The target is a response regulator from Flavobacterium.

Target sequence: MEILLIDDDQDDVEIFIDALDQVGENFMICSSVDSISALHQLSFSNKLPDVIFLDINMPRMDGYEFIKEVKNIERLKDLDIILISNPPEELVIPKISHYQKVRYLAKPASYDSLKNSLSRLLDQS

Starting minibinder: RKRPLSEKDEEILKLADDFLDKAEKEGQPEELIEIYKGFLEDAIDDPDELPDLLDVIRQLRKNAIKNGEDEKLIRFYERAEEFVEKVKAVLNQ

Predicted starting complex, target first:
Amino acid sequence: MEILLIDDDQDDVEIFIDALDQVGENFMICSSVDSISALHQLSFSNKLPDVIFLDINMPRMDGYEFIKEVKNIERLKDLDIILISNPPEELVIPKISHYQKVRYLAKPASYDSLKNSLSRLLDQS
Amino acid sequence: RKRPLSEKDEEILKLADDFLDKAEKEGQPEELIEIYKGFLEDAIDDPDELPDLLDVIRQLRKNAIKNGEDEKLIRFYERAEEFVEKVKAVLNQ
């Protein structure tokens, strides 16, 4: 399973990579610190990730704007995107509910909760 | 890199330098410039990908216009289209 993390916070990326390594095997994990750069990389690449984990708060192009751009590109519109950020679900869902294959995870308070959420989202046992 | 540079490869690199220098002078982000550098390396290694790439750049430009993106970004896509067309011309000599 190929996973792309888009988050400008290196500490968050390290935590996610560590949690993903404990949740499953055979993950190929790539990261990008910039959503515009990630959009171009996806658009130019022959190979697409199986799932994108996406932070909302990023400079220049936030997570909502990134989703809008990806969903307007025919080859990319069916990508599986999971937003992960701090706001409660009820503040985020209205902004994304009209897109297909876009889910939201409010950041769990504990590392164990993060692992359990990632295991459920990625269908891991 | 999988093969040594040819004379056509060197001409393509010169075209790329001209394109990337203009992008830098326009104030395009360094991350975006680095993506195009990597893309150029891929195109030199496998030139048959160029038609698909032109279609990708055209789609990015169309969507940027549709979404009301910054005019500097839209102009960047226009120059990127011209750059790829020139590369195709060199490869077809």

All structures and binding outcomes described here were predicted by computation, and none was measured.

## Candidate 1: L60V

L60V made predicted binding weaker than that of the starting design, the initial baseline. In the binder's third helix, L60 had rested against target S43, and the variant could not be placed reliably. Valine is shorter and less suited to helices, so lost reach or helix stability may have been responsible.

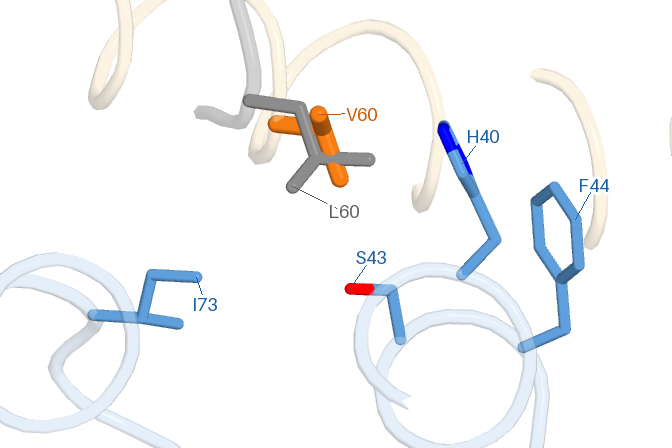
L60V near target H40, S43, F44 and I73, with the old side chain gray, the new one orange and target residues blue. In every panel, a dashed line is a polar contact in that particular model; the text counts only contacts that most of the models share.

## Candidate 2: I35D+E69R

I35D+E69R left predicted binding about unchanged, and the baseline stayed. In helix 2, I35 had packed against target S37, H40 and F44, whereas aspartate hydrogen-bonded to S37 and Q41. The binder's loop residue E69 had sat near the target's own E69, a like charge. Arginine instead formed a salt bridge with target E65, touched M61 and hydrogen-bonded to the R60 backbone. The polar gains may have been offset by lost hydrophobic packing.

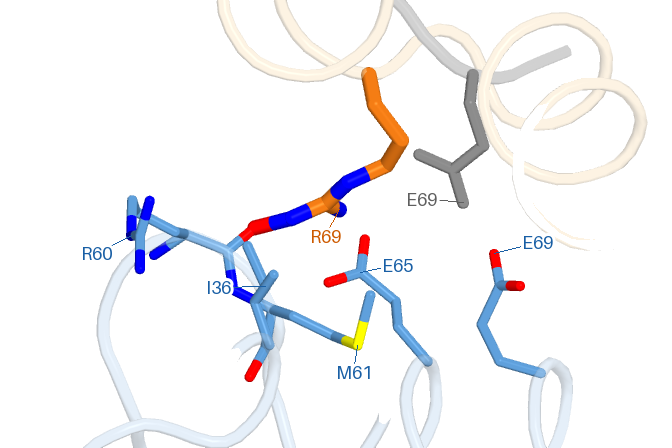
Binder E69R with target I36, R60, M61, E65 and E69.

## Candidate 3: E31F

With E31F, the design came out behind in the prediction. E31, early in helix 2, had touched target S37. Replacing its charge with an aromatic ring left no dependable pose, so contacts could not explain the loss.

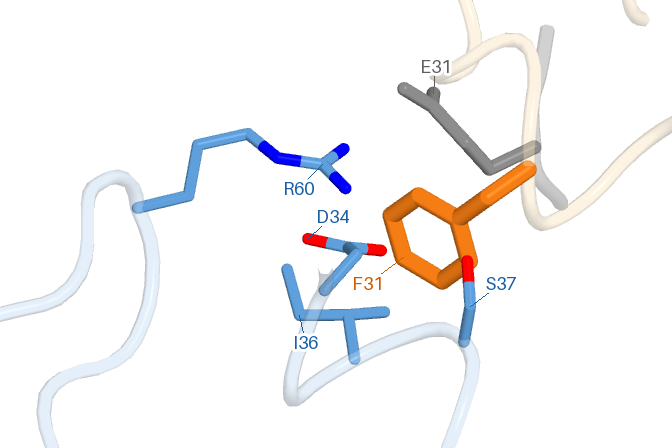
E31F overlaid on the earlier pose, beside target D34, I36, S37 and R60.

## Candidate 4: L32A+Y36Q+L53M

Predicted binding was weaker for L32A+Y36Q+L53M. From helix 2, L32 had covered target H40 and Y36 had covered both H40 and F44, while L53 met F44 from helix 3. No convincing complex emerged. Smaller, more polar or more flexible side chains plausibly covered these rings less well, though no single mutation could be blamed.

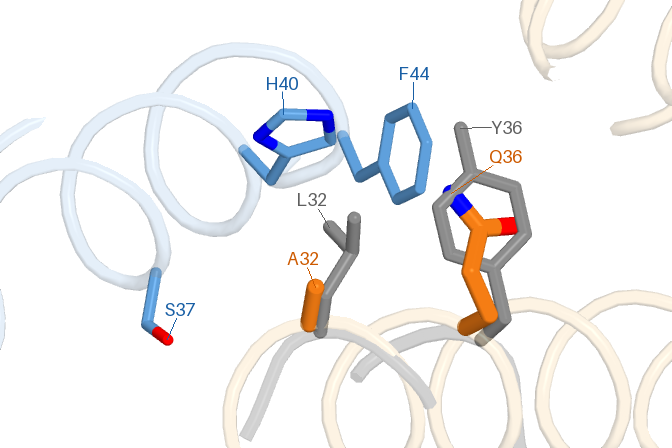
L32A and Y36Q overlaid on the earlier pose, with target S37, H40 and F44.

## Candidate 5: I35Q+Y77N

I35Q+Y77N fell behind the baseline in the prediction. I35 had lain across target S37, H40 and F44, and Y77 in helix 4 had both packed against H40 and hydrogen-bonded to it. The variant's placement was uncertain. Asparagine lacks tyrosine's ring and reach, a possible cause that could not be separated from the change at 35.

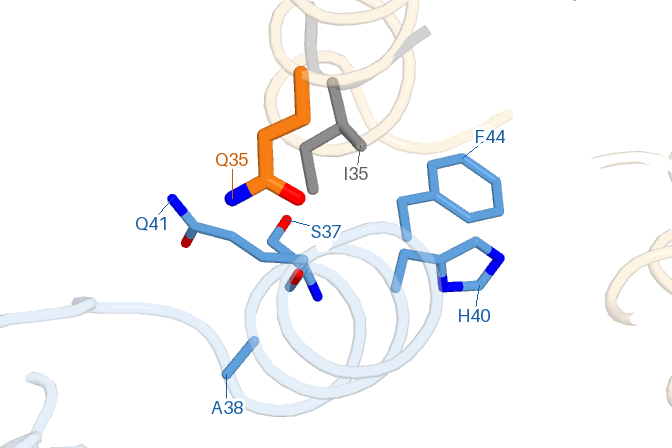
I35Q overlaid on the earlier pose, near target S37, A38, H40, Q41 and F44.

## Candidate 6: L53F+E69R

L53F+E69R gave stronger predicted binding and became the baseline. F53 kept leucine's contact with target F44, now ring against ring. Binder R69 replaced a likely repulsion with salt bridges to target E65 and E69, and again reached M61 and the R60 backbone. Binder Y77 lost its hydrogen bond to H40 in this comparison. Both mutations made chemical sense, but candidate 2 had also carried E69R without a net gain, so their shares remained unclear.

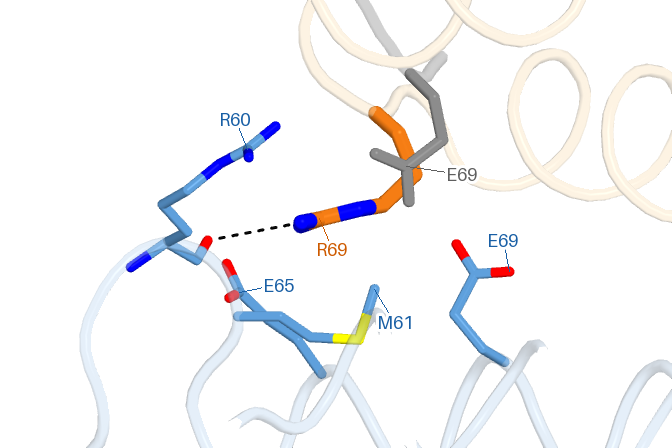
Binder E69R among target R60, M61, E65 and E69.

## Candidate 7: Y36F

Y36F made predicted binding much weaker, and no reliable pose remained. In the baseline, binder Y36 had packed against target H40 and F44 and hydrogen-bonded to H40. Phenylalanine keeps the ring and removes only the hydroxyl, suggesting that this polar group mattered here.

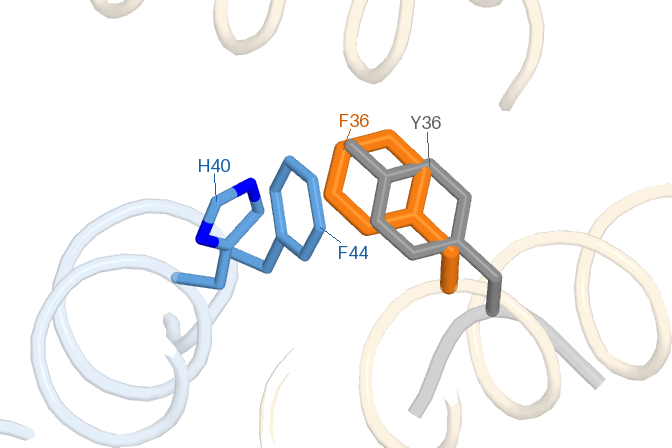
Y36F overlaid on the earlier pose, next to target H40 and F44.

## Candidate 8: E31F+I57A

The prediction put E31F+I57A far behind. Binder E31 had been hydrogen-bonding to target S32 and the V33 backbone, and I57 in helix 3 had packed against F44. Phenylalanine cannot make those bonds, and alanine offers little packing surface. Either loss could have contributed in this background, but the complex was too uncertain to tell.

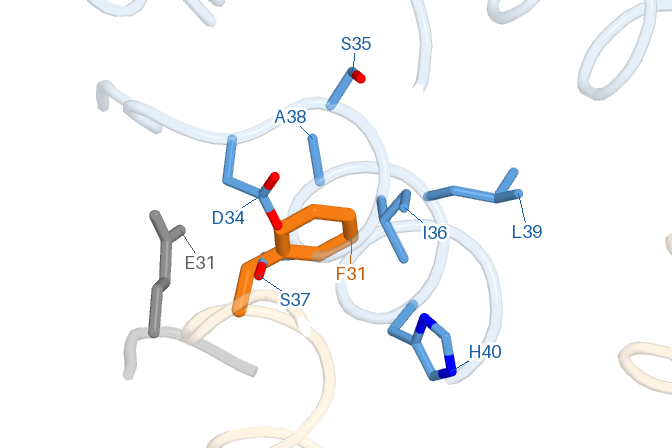
E31F overlaid on the earlier pose, along target D34 through H40.

## Candidate 9: K2N+I57A

For K2N+I57A, predicted binding was weaker, with no trustworthy placement. K2, in the binder's N-terminal loop, had made no lasting target contact. Trimming I57 away from target F44 was therefore the more obvious suspect, although it was not tested alone.

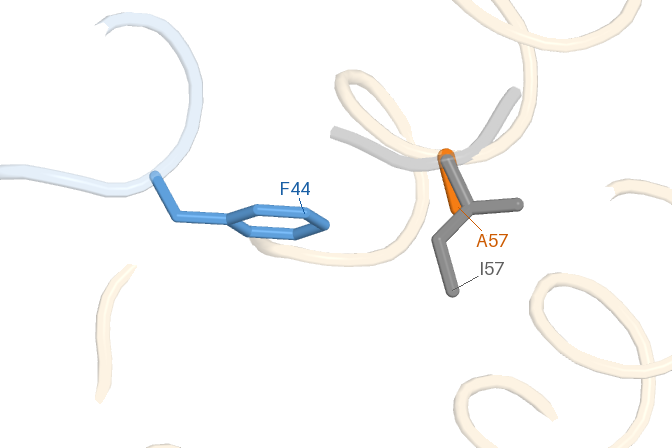
I57A beside target F44.

## Candidate 10: L32F+N67G

L32F+N67G came out behind in the prediction. F32 kept leucine's packing against target S37 and H40 and added I36, but the backbone hydrogen bond to S37 disappeared. In helix 3, N67 had touched target K68 and hydrogen-bonded to N72, whereas glycine held no steady contact. The extra aromatic surface apparently did not repay these losses, and glycine may also have loosened the helix.

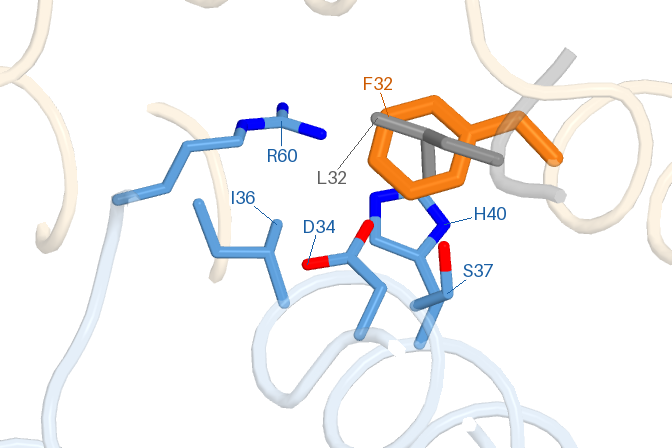
L32F with target D34, I36, S37, H40 and R60.

## Candidate 11: E31F+I35D+I57A

Predicted binding was stronger with E31F+I35D+I57A, and all three mutations entered the baseline. F31 exchanged glutamate's hydrogen bonds for packing against target D34, S37 and R60. D35 hydrogen-bonded to S37 where isoleucine had only touched it. A57 gave up target F44, while binder F39 gained contact with H40 and Q41.

Only I35D separated this design from candidate 8, so aspartate made the difference in this background. Since it had brought no net gain in candidate 2, the mutations probably depended on each other, perhaps through a small shift of helix 2.

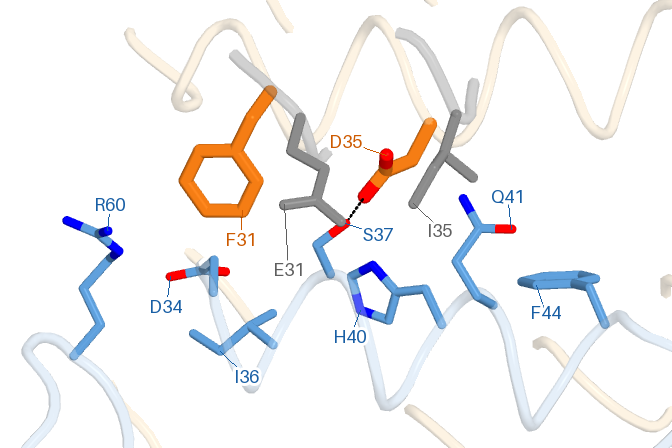
E31F and I35D with target D34, I36, S37, H40, Q41, F44 and R60.

## Candidate 12: F53P+Y77T

F53P+Y77T left predicted binding far weaker. F53 had packed against target F44, and Y77 had packed against and hydrogen-bonded to H40. Both rings were removed, and proline may also have distorted helix 3. Without a credible pose, these effects could not be separated.

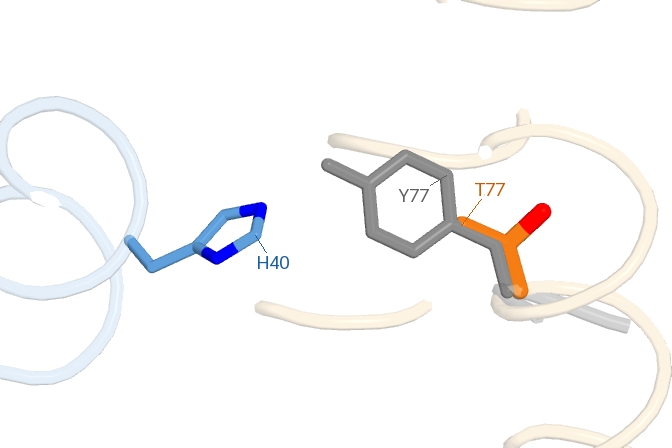
Y77T overlaid on the earlier pose, opposite target H40.

## Candidate 13: E49F

On its own, E49F weakened predicted binding. This binder loop position had only grazed target N46. Phenylalanine reached F44, but binder L32 lost its contact with H40. A new contact with F44 was thus not enough for a gain, and the contacts gave no firm reason for the loss.

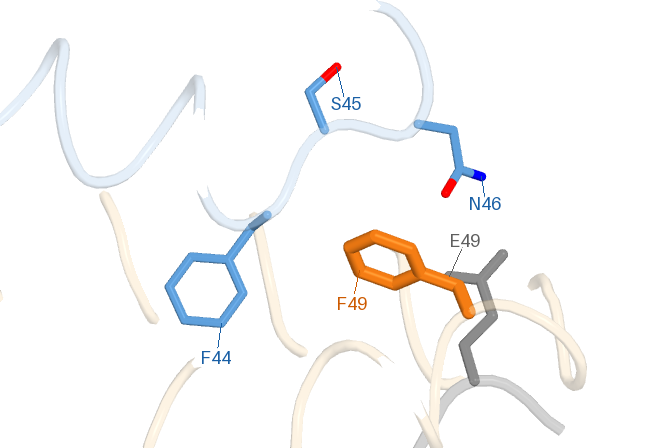
E49F near target F44, S45 and N46.

## Candidate 14: F39I+A80I

F39I+A80I came out ahead in the prediction and was carried forward. In helix 2, I39 retained phenylalanine's contacts with target H40, Q41 and F44. In helix 4, I80 reached F44, which alanine had not. Binder Q59 and L60 also gained contacts with the target's E74 backbone and I73, respectively, while L32 left H40. A snugger hydrophobic pocket around F44 was a plausible explanation, though neither mutation was isolated.

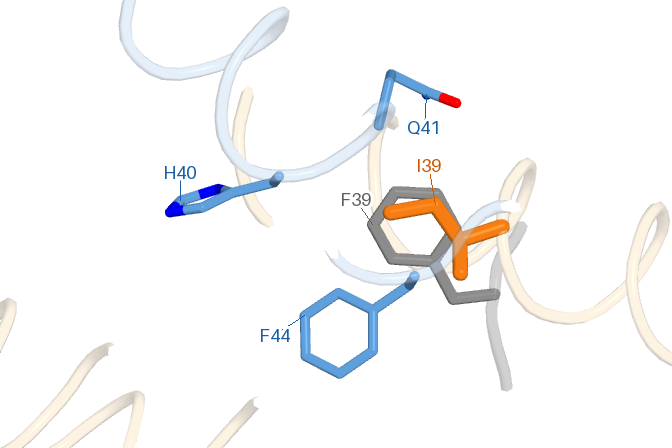
F39I against target H40, Q41 and F44.

## Candidate 15: Y36W+N63Y+N67H

Predicted binding became much weaker with Y36W+N63Y+N67H. Y36 had packed against target H40 and F44. In helix 3, N63 had hydrogen-bonded to the target's N72 backbone and N67 to its E69. The variant had no well-defined pose. Every replacement was bulkier, so crowding or disrupted hydrogen bonds could have been responsible.

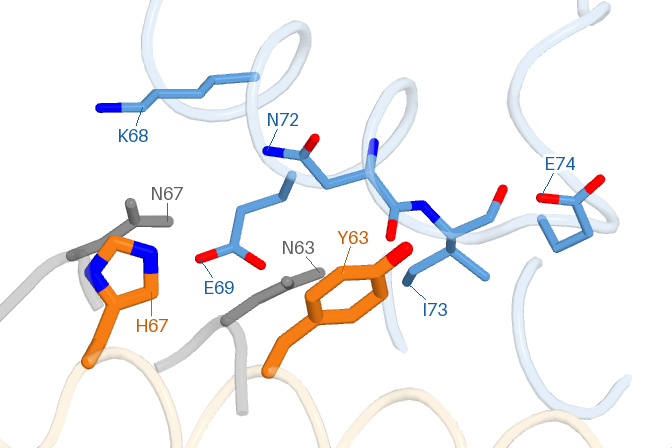
N63Y and N67H overlaid on the earlier pose, with target K68, E69, N72, I73 and E74.

## Candidate 16: E49F+L50H

E49F+L50H trailed the baseline in the prediction. F49 only brushed target N46, as glutamate had. Its loop neighbor L50 had packed against N46, and histidine did not hold that contact. This may have added to the loss, but E49F had already been unfavorable alone.

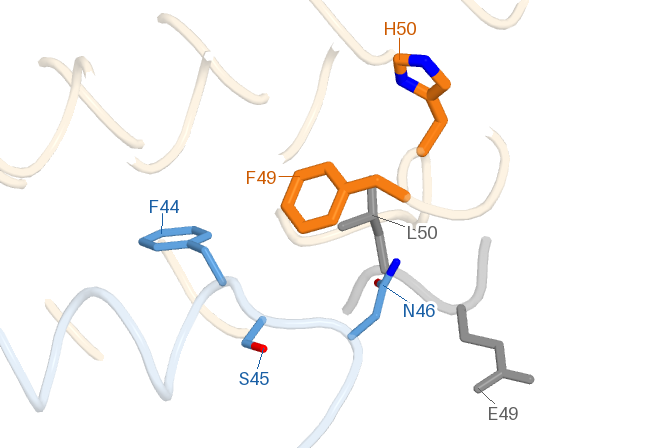
L50H and E49F near target F44, S45 and N46, with the old binder overlaid on the new pose.

## Candidate 17: F31L+Q59A

With F31L+Q59A, predicted binding was far weaker and the placement unreliable. F31 had lain against target R60, while Q59 in helix 3 had touched I73 and hydrogen-bonded to the E74 backbone. Leucine lacks a flat face for arginine, and alanine cannot make glutamine's bond. The pair may have loosened both edges of the interface.

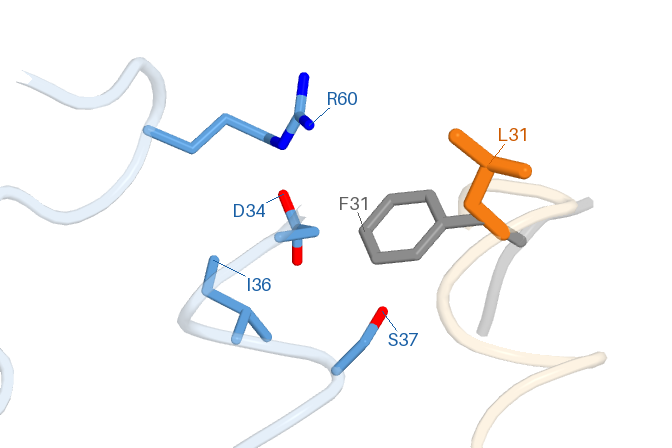
F31L overlaid on the earlier pose, beside target D34, I36, S37 and R60.

## Candidate 18: F53W

F53W strengthened predicted binding and became the baseline. Tryptophan kept the packing against target F44 and added a hydrogen bond to that residue's backbone. Its larger ring carries an NH donor that phenylalanine lacks, which probably explained the gain from this single mutation.

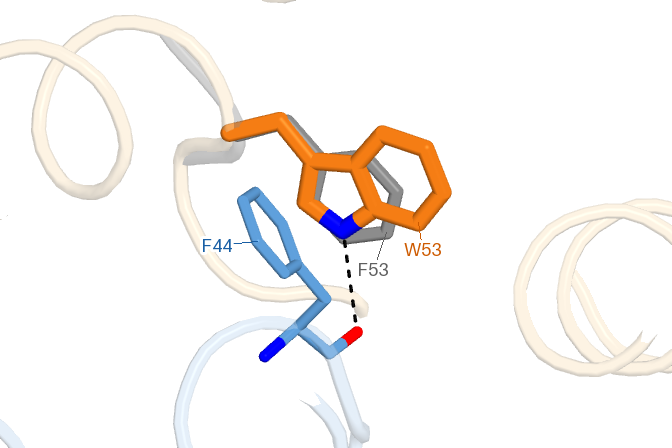
F53W against target F44.

## What this target wants from a binder

Candidate 18 was the best design, far ahead of the start in the prediction and with a confidently modelled interface. It carried E31F, I35D, F39I, L53W, I57A, E69R and A80I.

Final sequence: RKRPLSEKDEEILKLADDFLDKAEKEGQPEFLIEDYKGILEDAIDDPDELPDWLDVARQLRKNAIKNGRDEKLIRFYERIEEFVEKVKAVLNQ

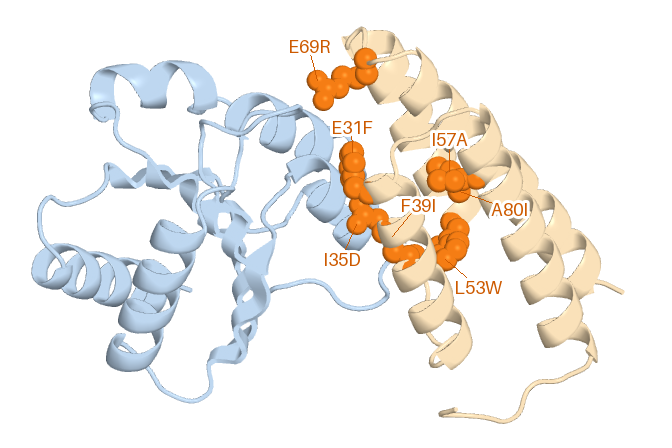
The whole final complex, with the target pale blue, the binder pale orange and side chains that differ from the start as orange spheres.

The predictions favored a hydrophobic pocket around target F44, formed by binder I39, P51, W53, V56, L60 and I80. Tryptophan at 53, offering both packing and a hydrogen bond, was the clearest individual gain. Beside the pocket, they favored keeping Y77 against target H40. They also favored retaining Y36, although it was not among the final contacts.

At the edges, the favored binder residues were an aromatic F31 against target I36 and R60, a short polar D35 bonded to S37, and a positive R69 facing E65. F31 and D35 came out ahead only together, alongside A57, so they are best treated as a set. Polar Q59, N63 and N67 supplied hydrogen bonds along the target's K68 to E74 stretch.

The predictions disfavored shortening binder L60, removing the Y36 hydroxyl and placing phenylalanine at 49. Designs with proline at 53, a small residue at 77, glycine at 67 or bulky rings at 63 and 67 also fell behind, though each carried other mutations that may have shared the cost.